# Nanobody substitutions against a DUF2283 protein

The target is a DUF2283 domain-containing protein from Candidatus Methanofastidiosa, or possibly one domain of it. The site combines its N-terminal loop with strands bearing both hydrophobic and charged side chains.

Target sequence: MDLLGGKLEASDKKLISYDSDCDILFVHSGYGSDEKFKGNFDVGDIVLDVSNKGKVRGIEVMNASEYLELNTDILNHLTDFEFQVNQHKNRIGITLVLIADQIKKEKDIIVPLAMALS

Starting nanobody (VHH): EVQLVESGGGLVQAGESLRLSCAASGSLRGFGVVGWYRQPPGKQREGVAAINRLGEIEYAESVKGRFAISKANAKNTVYLQMNSLRPEDTAVYYCKVSGVDDEYWGQGTQVTVSS

Backbone model:
């Protein structure tokens, strides 16, 4: 690992983190083989981490309790997540499943895309 | 372009602690690695600690167990907690962000540890 040299590392580790002070939820599915961080796509309260293979691997939700309509008690006790990404002509649809023990909450996130051509 | 501003440096006695902050003027999300570097008097700049977007961390051997890097995602801010400081930790400390094709440095903050 050469983070001190600025090398962009790849990890297969799944991550879920909620910052209750700032009301921000971050989830990351980890990277696959020969896959690494490329950059992100920032729209409103949503930031999507994109890999060098063009896949969404991370989702950051700002104002998470309001955006997802979930109380902070649930957000502070999340243990797992899943998400699926569906790309459409003018938007990215994300189905996010959040898991707190035996409770599952399914939420839809819509990320508008600027159309390059009409 | 991102501007980075370090703060929290100063003069302390050996064995004391300091906490450095690096505040970004904009989003750090486009940079996969954020780190702290230092330049001791009369020496070349050297790496101290770095953290990536997934929270993976690397430390220089000379600071392991004494220094801790952390990142406040919502505040576009990176911290360096420096404990059990030694005179050899005296340096100008810089933060740096690294992306695919670019990097940006702060102006640095002086840390001086007297014996």
């Amino acid at each position: 690992m050469d983070l001190l040299g600025g090398k962009l590392e790849a990890s297969d580790k799944k991550l879920i983190s909620y910052d209750s002070d700032c009301d921000i939820l971050f989830v990351h599915s980890g990277y696959g083989s020969d896959e690494k961080f490329k950059g992100n796509f920032d729209v409103g309260d949503i930031v999507l981490d994109v890999s060098n293979k063009g896949k969404v691997r991370g989702i950051e939700v700002m104002n998470a309790s309001e955006y997802l309509e979930l109380n902070t008690d649930i957000l502070n006790h999340l243990t797992d997540f899943e998400f699926q990404v569906n790309q459409h002509k003018n938007r990215i649809g994300i189905t996010l499943v959040l898991i707190a023990d035996q409770i599952k909450k399914e939420k839809d996130i819509i990320v508008p895309l600027a159309m390059a051509l009409s | 372009e991102v501007q980075l501003v370090e703060s929290g440096g100063g003069l302390v006695q050996a064995g004391e602690s300091l906490r450095l902050s690096c505040a970004a003027s904009g989003s750090l999300r486009g940079f996969g690695v954020v780190g702290w570097y230092r330049q001791p008097p009369g020496k070349q700049r050297e790496g101290v600690a770095a953290i990536n977007r997934l929270g993976e961390i690397e430390y220089a051997e000379s600071v392991k167990g004494r220094f801790a890097i952390s990142k406040a995602n919502a505040k576009n801010t990176v911290y360096l907690q420096m404990n059990s400081l030694r005179p050899e930790d005296t340096a100008v400390y810089y933060c740096k962000v690294s992306g695919v094709d670019d990097e940006y440095w702060g102006q640095g903050t002086q840390v001086t540890v007297s014996s």

Both chains are numbered sequentially, without an antibody numbering scheme. All structures and effects here are computed predictions, plausible but untested by experiment. Each design is compared with the parent, the best design up to that point.

## R29K and G99F

The binder is altered by R29K and G99F. Its predicted grip on the target is thereby loosened. In CDR1, Arg29 forms a salt bridge with target Glu60 and a backbone hydrogen bond to target Asn40, while Gly99 in CDR3 only grazes target Leu8. Lysine keeps the charge but offers fewer hydrogen-bonding options, and phenylalanine adds bulk. The design has no reliable pose, so neither can be singled out.

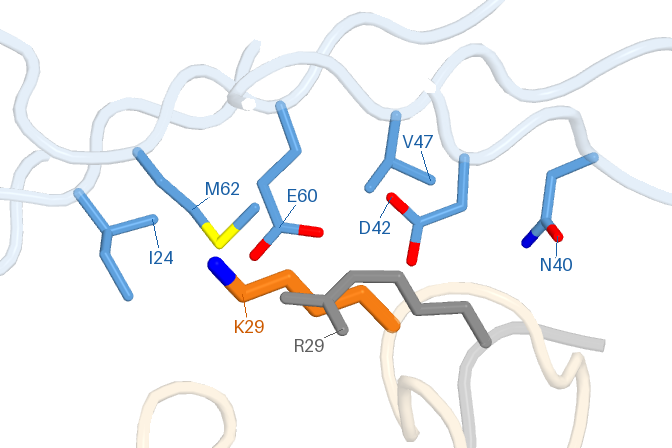
R29K near target Asn40 and Glu60, with the old side chain gray, the new one orange and target residues blue. These views use one predicted model apiece and draw its polar contacts as dashes; some don't hold up in repeat predictions, and the text doesn't count them.

## G32P

The G32P design shows reduced predicted binding. Gly32 in CDR1 lies lightly against target Leu8 and Phe37, and with proline the binder's placement becomes uncertain. The loop may need a backbone shape that glycine allows and proline forbids.

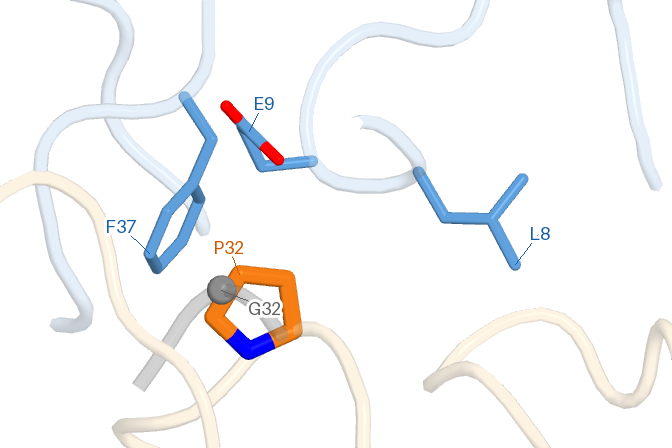
G32P beside target Leu8, Glu9 and Phe37.

## L54Y, I57P and K96Y

With L54Y, I57P and K96Y, the modelled bond with the target is weaker than in the parent. In CDR2, Leu54 rests on target Ser11 and His28, and Ile57 brushes target Met1 and Leu3. Lys96 in CDR3 has no lasting contact. No dependable pose emerges, leaving the cause unresolved.

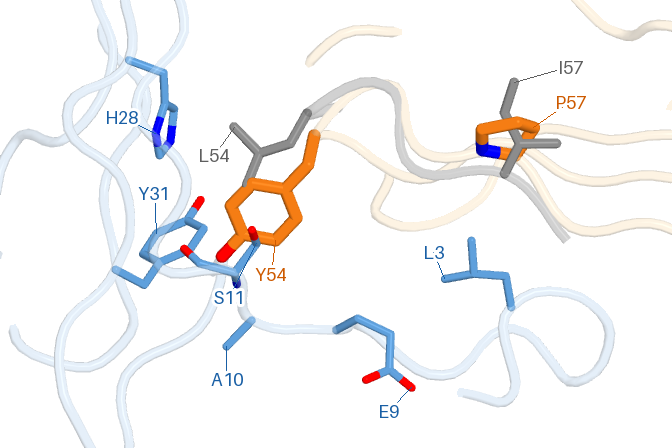
L54Y and I57P, overlaid on the parent's pose, near target Leu3, Ser11 and His28.

## G32Y and N52S

Seemingly, the predicted affinity of the G32Y and N52S design is lower than the parent's. Tyrosine replaces the glycine near target Leu8 and Phe37, and serine shortens CDR2's Asn52, which lies against target Leu3. The new contacts are uncertain. Taken with G32P, this may mean that binder position 32 needs glycine, though N52S could also be responsible.

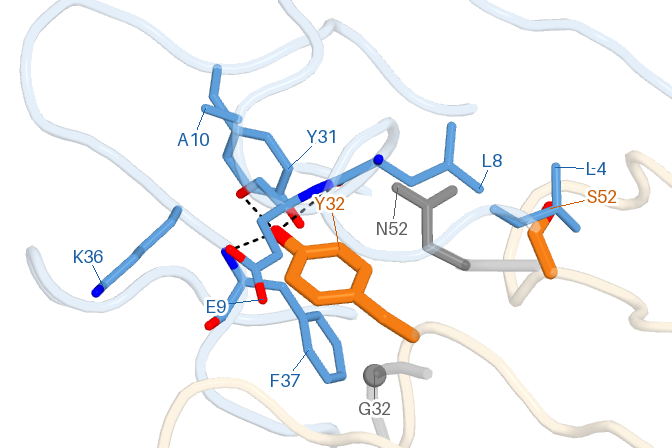
G32Y and N52S near target Leu4, Leu8 and Phe37.

## G99R

Model output for G99R: improved binding to the target. Where glycine hardly reaches target Leu8, Arg99 lies against target Phe37, although binder Arg53 stops packing on target Asp49. Arginine's long chain and flat, charged tip suit an aromatic face, which may explain the gain. This design becomes the parent.

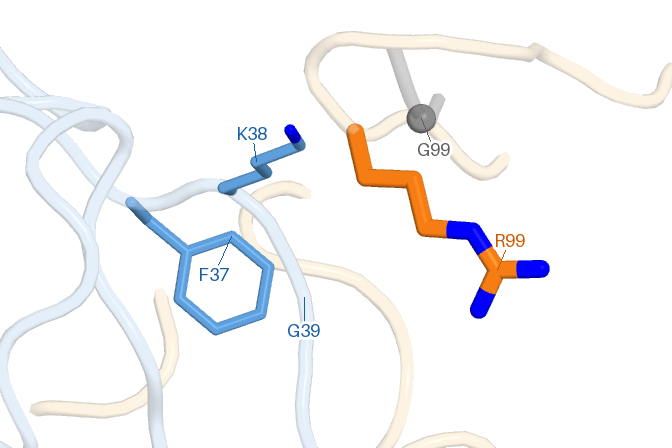
G99R beside target Phe37, Lys38 and Gly39.

## R53Y and R99L

The binder is altered by R53Y and R99L. Its predicted grip is thereby greatly loosened. Arg53 in CDR2 rests on target Phe26 and forms salt bridges with target Asp49 and Glu60, while Arg99 covers target Phe37. No convincing pose remains. Removing a positive charge from the acidic patch is a plausible cause, but its effect cannot be separated from that of R99L.

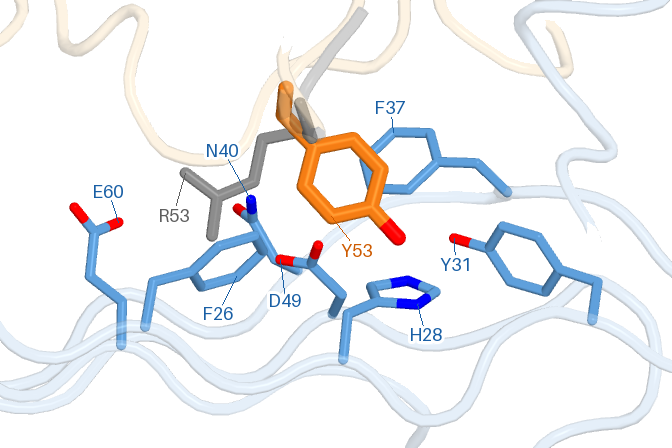
R53Y, overlaid on the parent's pose, near target Phe26, Asp49 and Glu60.

## R29K, N52M and L54Q

The design with R29K, N52M and L54Q shows sharply reduced predicted binding. In this parent, Arg29 pairs with target Glu60, Asn52 hydrogen-bonds to the backbone of target Leu8, and Leu54 nestles against target Lys13, Leu15 and His28. Methionine cannot replace the asparagine's hydrogen bond, and glutamine makes a hydrophobic contact polar. Without a trustworthy pose, each is only a possible cause.

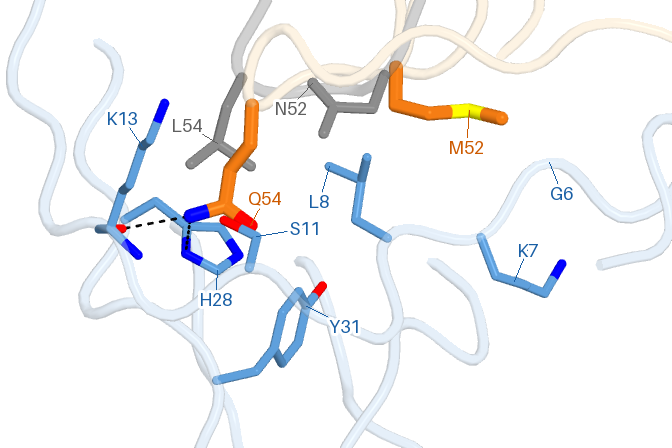
L54Q and N52M near target Leu8, Lys13 and His28.

## L54I

With L54I, the modelled bond is weaker than in the parent. Leucine fits against target Lys13, Leu15 and His28, whereas the isoleucine design has no well-defined placement. The two side chains are equally large and similarly hydrophobic, so shape probably matters here: isoleucine branches closer to the backbone.

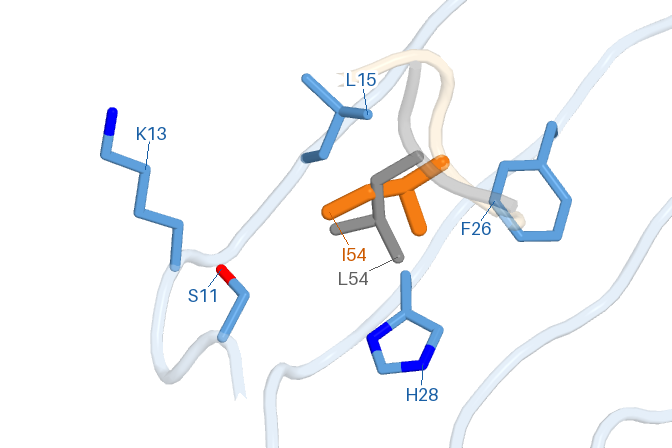
L54I among target Lys13, Leu15, Phe26 and His28.

## R29L and G30E

Seemingly, the predicted affinity of the R29L and G30E design is far lower than the parent's. Leucine cannot form Arg29's salt bridge with target Glu60. Glutamate replaces a CDR1 glycine that skims target Phe37, Gly39 and Asn40, bringing negative charge toward an acidic region. Either could be costly, but the pose is too uncertain to tell.

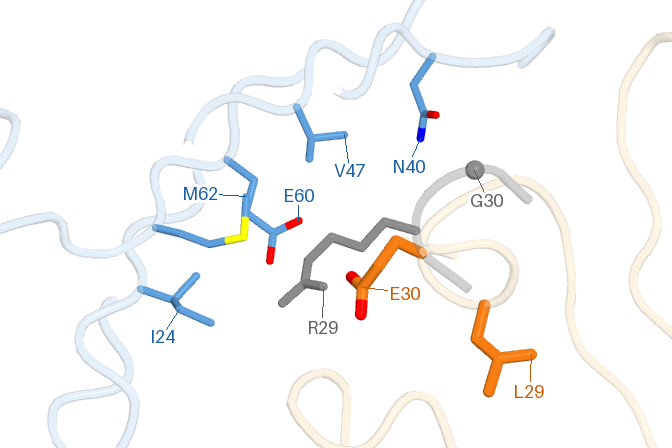
R29L and G30E, overlaid on the parent's pose, near target Asn40, Val47 and Glu60.

## G30L and V100F

Model output for G30L and V100F: improved binding to the target. Leu30 touches target Val47 and takes over the backbone hydrogen bond to target Asn40 from binder Arg29. In CDR3, Val100 lies against target Lys36 and Lys38, whereas Phe100 extends along target Lys38, Gly39 and Asn40 and makes a backbone-to-backbone hydrogen bond with that Lys38.

Binder Arg99 also gains a hydrogen bond to target Asn40, and binder Arg53 packs on target Asp49 again. CDR3 appears better seated along the target strand, though this design alone cannot divide the credit. Both substitutions are carried forward.

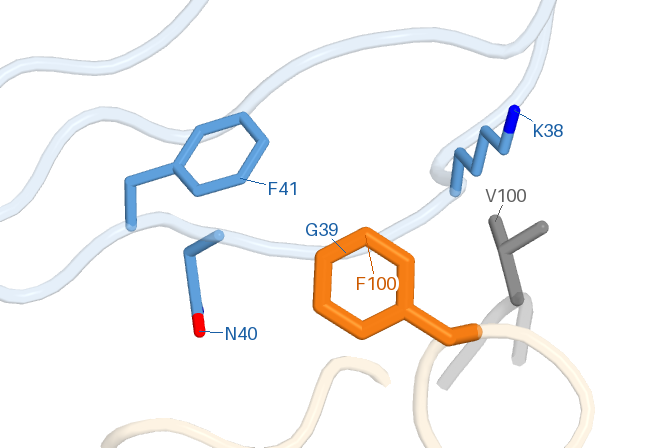
V100F beside target Lys38 to Phe41, with the old binder overlaid on the new pose.

## V33P, S98H and R99N

The binder is altered by V33P, S98H and R99N. Its predicted grip is thereby tightened. Pro33 in CDR1 keeps valine's contacts with target Leu8 and Glu9 and adds target Phe37. His98 in CDR3 packs against target Glu9 and Phe37, which serine scarcely reaches. Asn99 gives up arginine's packing on target Phe37 and Gly39 but hydrogen-bonds to both the side chain and the backbone of target Asn40.

Binder Phe31 now settles on target Phe26, Asn40 and Val47, while binder Leu30 loses its contacts and binder Arg53 its packing on target Asp49. The new rings may take over covering target Phe37, leaving the short amide to serve the polar strand. All three substitutions enter the parent.

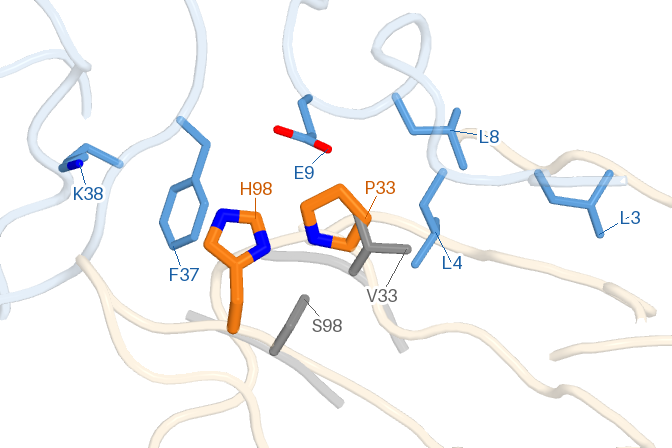
V33P and S98H near target Leu8, Glu9 and Phe37.

## F100L

The F100L design shows reduced predicted binding. In this parent, Phe100 spans target Lys38, Gly39, Asn40 and Phe41. Leucine keeps the backbone hydrogen bond to target Lys38 but packs only on target Gly39, suggesting that hydrophobicity cannot replace a broad, flat ring.

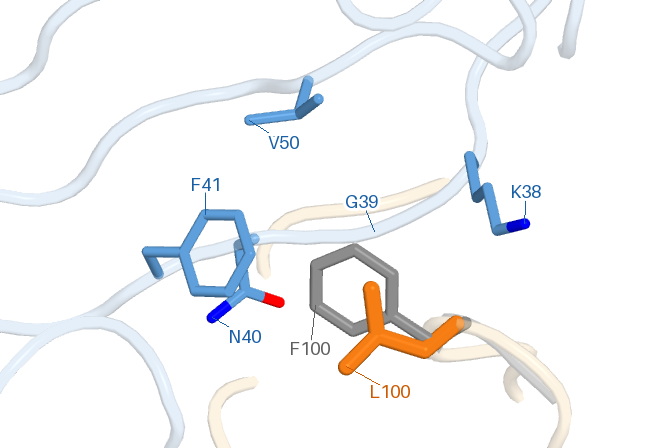
F100L beside target Lys38 to Phe41.

## P33V, H98S and F100V

With P33V, H98S and F100V, the modelled bond is far weaker than in the parent. Val33 retains only target Leu8, Ser98 makes no steady contact, and Val100 touches only target Lys38, without the backbone hydrogen bond. The binder shifts: its Phe31 leaves target Phe26, Asn40 and Val47, while its Leu30 meets target Asn40 and its Arg53 meets target Phe37. These new contacts apparently cannot compensate for the lost rings.

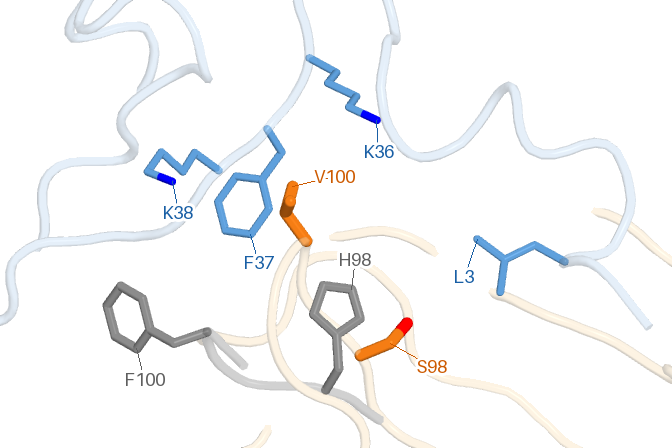
F100V and H98S near target Phe37 and Lys38, with the old binder overlaid on the new pose.

## L30S

Seemingly, the predicted affinity of the L30S design is about the same as the parent's. Leu30 has no stable contact here, whereas Ser30 hydrogen-bonds to target Glu60 and, through its backbone, to target Asn40. Binder Arg29 gains contacts with target Asp42, Gly44 and Met62, but binder Phe31 comes off target Phe26, Asn40 and Val47. Polar gains seem to offset lost packing, and the parent is retained.

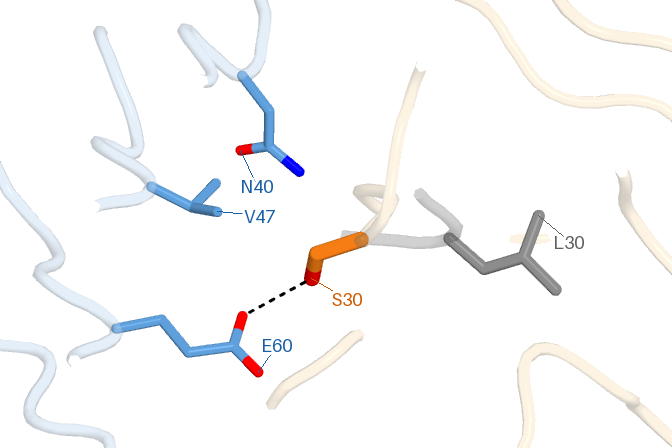
L30S near target Asn40, Val47 and Glu60, with the old binder overlaid on the new pose.

## F100A

Model output for F100A: impaired binding to the target. Alanine preserves the backbone hydrogen bond to target Lys38 but none of the ring's packing. Binder His98 also loses target Glu9 and Phe37, so the ring may help position neighbouring parts of CDR3.

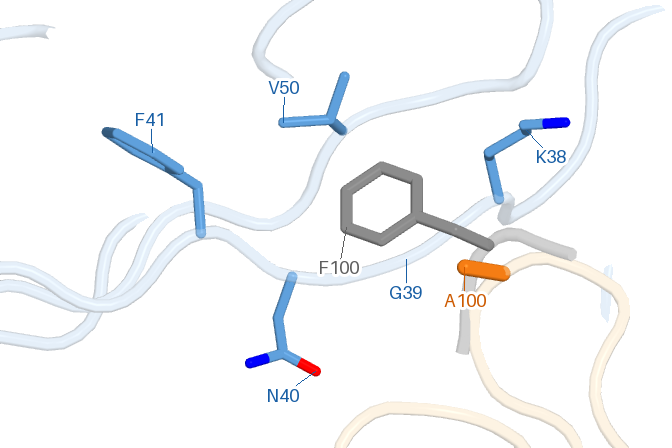
F100A beside target Lys38 to Phe41.

## P33V and F100V

The binder is altered by P33V and F100V. Its predicted grip is thereby greatly loosened. Val33 keeps target Leu8 but loses target Glu9 and Phe37, and Val100 has no persistent contact. The pose moves, displacing binder Phe31, while binder Leu30 regains target Asn40 and Val47 and binder Arg53 packs on target Asp49. Keeping binder His98 is evidently not enough to offset these substitutions.

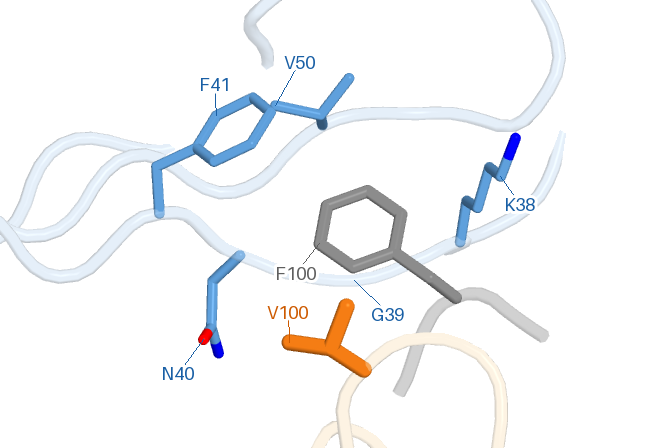
F100V, from the design also carrying P33V, near target Lys38 to Phe41.

## F100E

The F100E design shows greatly reduced predicted binding. Glutamate might seem a match for target Lys38, but it leaves that strand and merely grazes target Leu8 as the binder shifts. Binder Asp101 loses its salt bridge with target Lys38, and binder His98 loses target Phe37. A charged group is probably a poor fit where the ring lies flat against the strand.

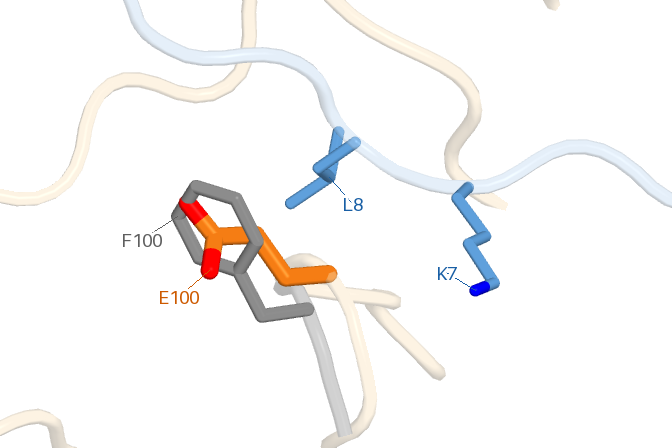
F100E near target Lys7 and Leu8, with the old binder overlaid on the new pose.

## F100V

With F100V alone, the modelled bond is weaker than in the parent. Valine retains its packing and backbone hydrogen bond at target Lys38 but does not reach target Gly39 to Phe41. Binder His98 loses target Glu9 and Phe37, and binder Asn99 loses its bond to the backbone of target Asn40. The predicted loss is smaller than when P33V is also present, which suggests that Pro33 makes its own contribution.

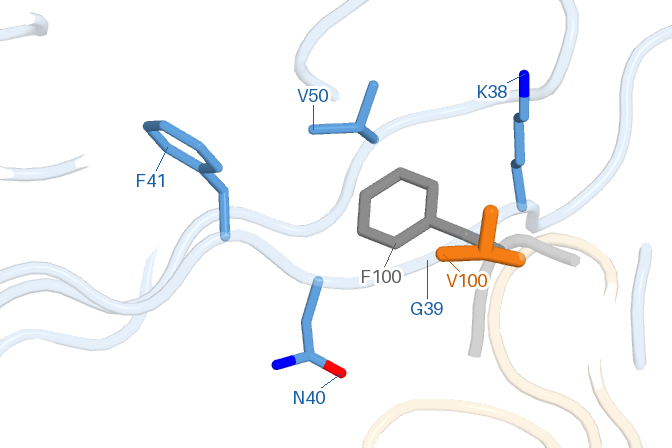
F100V beside target Lys38 to Phe41.

## F31M and F100Y

Seemingly, the predicted affinity of the F31M and F100Y design is about the same as the parent's. Flexible Met31 keeps phenylalanine's contacts with target Phe26, Asn40, Val47, Asp49 and Glu60, and adds target Phe37. Tyr100 still lies along target Lys38 to Asn40 with the backbone hydrogen bond intact, trading contact with target Phe41 for a hydrogen bond to the backbone of target Asn40. Binder His98 loses target Glu9. Both replacements seem to fill much the same space as before, and the parent stays.

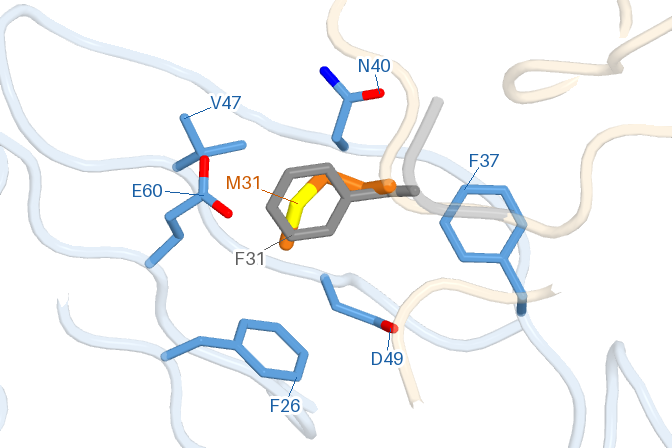
F31M among target Phe26, Phe37, Val47 and Glu60.

## The resulting design

The best design carries G30L, V33P, S98H, G99N and V100F. It is predicted to bind far better than the starting nanobody, with moderate confidence in the modelled interface.

Its sequence: EVQLVESGGGLVQAGESLRLSCAASGSLRLFGPVGWYRQPPGKQREGVAAINRLGEIEYAESVKGRFAISKANAKNTVYLQMNSLRPEDTAVYYCKVHNFDDEYWGQGTQVTVSS

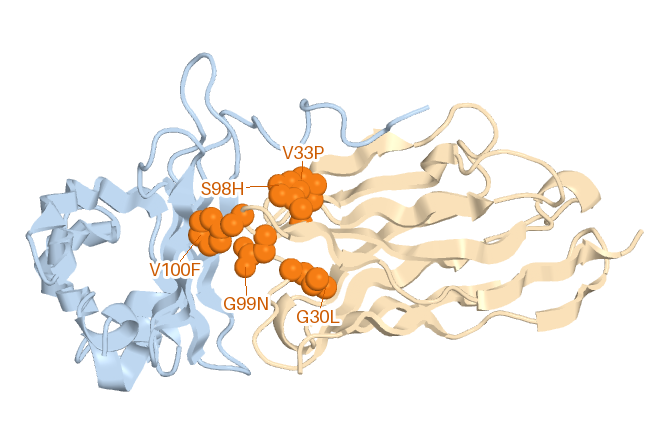
The whole complex, with the target pale blue, the binder pale orange and side chains that differ from the start as orange spheres.

## What the target wants from a binder

The predictions most clearly favor an aromatic ring at binder position 100, lying along target Lys38 to Phe41 and anchored by a backbone hydrogen bond. Phenylalanine serves, and tyrosine appears acceptable alongside Met31. Next to the ring, binder Asn99 hydrogen-bonds to target Asn40 and binder Asp101 pairs with target Lys38. Binder Pro33 and His98 cover target Glu9 and Phe37, with firmer evidence for the proline.

The favored designs also place a large hydrophobic side chain at binder position 31, against target Phe26 and Val47. They keep binder Arg29 and Arg53 by target Glu60, binder Asn52 at the backbone of target Leu8, and binder Leu54 against target Leu15 and His28. Of these, only Leu54 is tested by a lone substitution. Binder position 30 accepts leucine or serine.

The predictions disfavor small, aliphatic or acidic side chains at binder position 100, proline at 32 and isoleucine at 54. They also argue, less directly, against removing the arginines that face the target's acidic patch.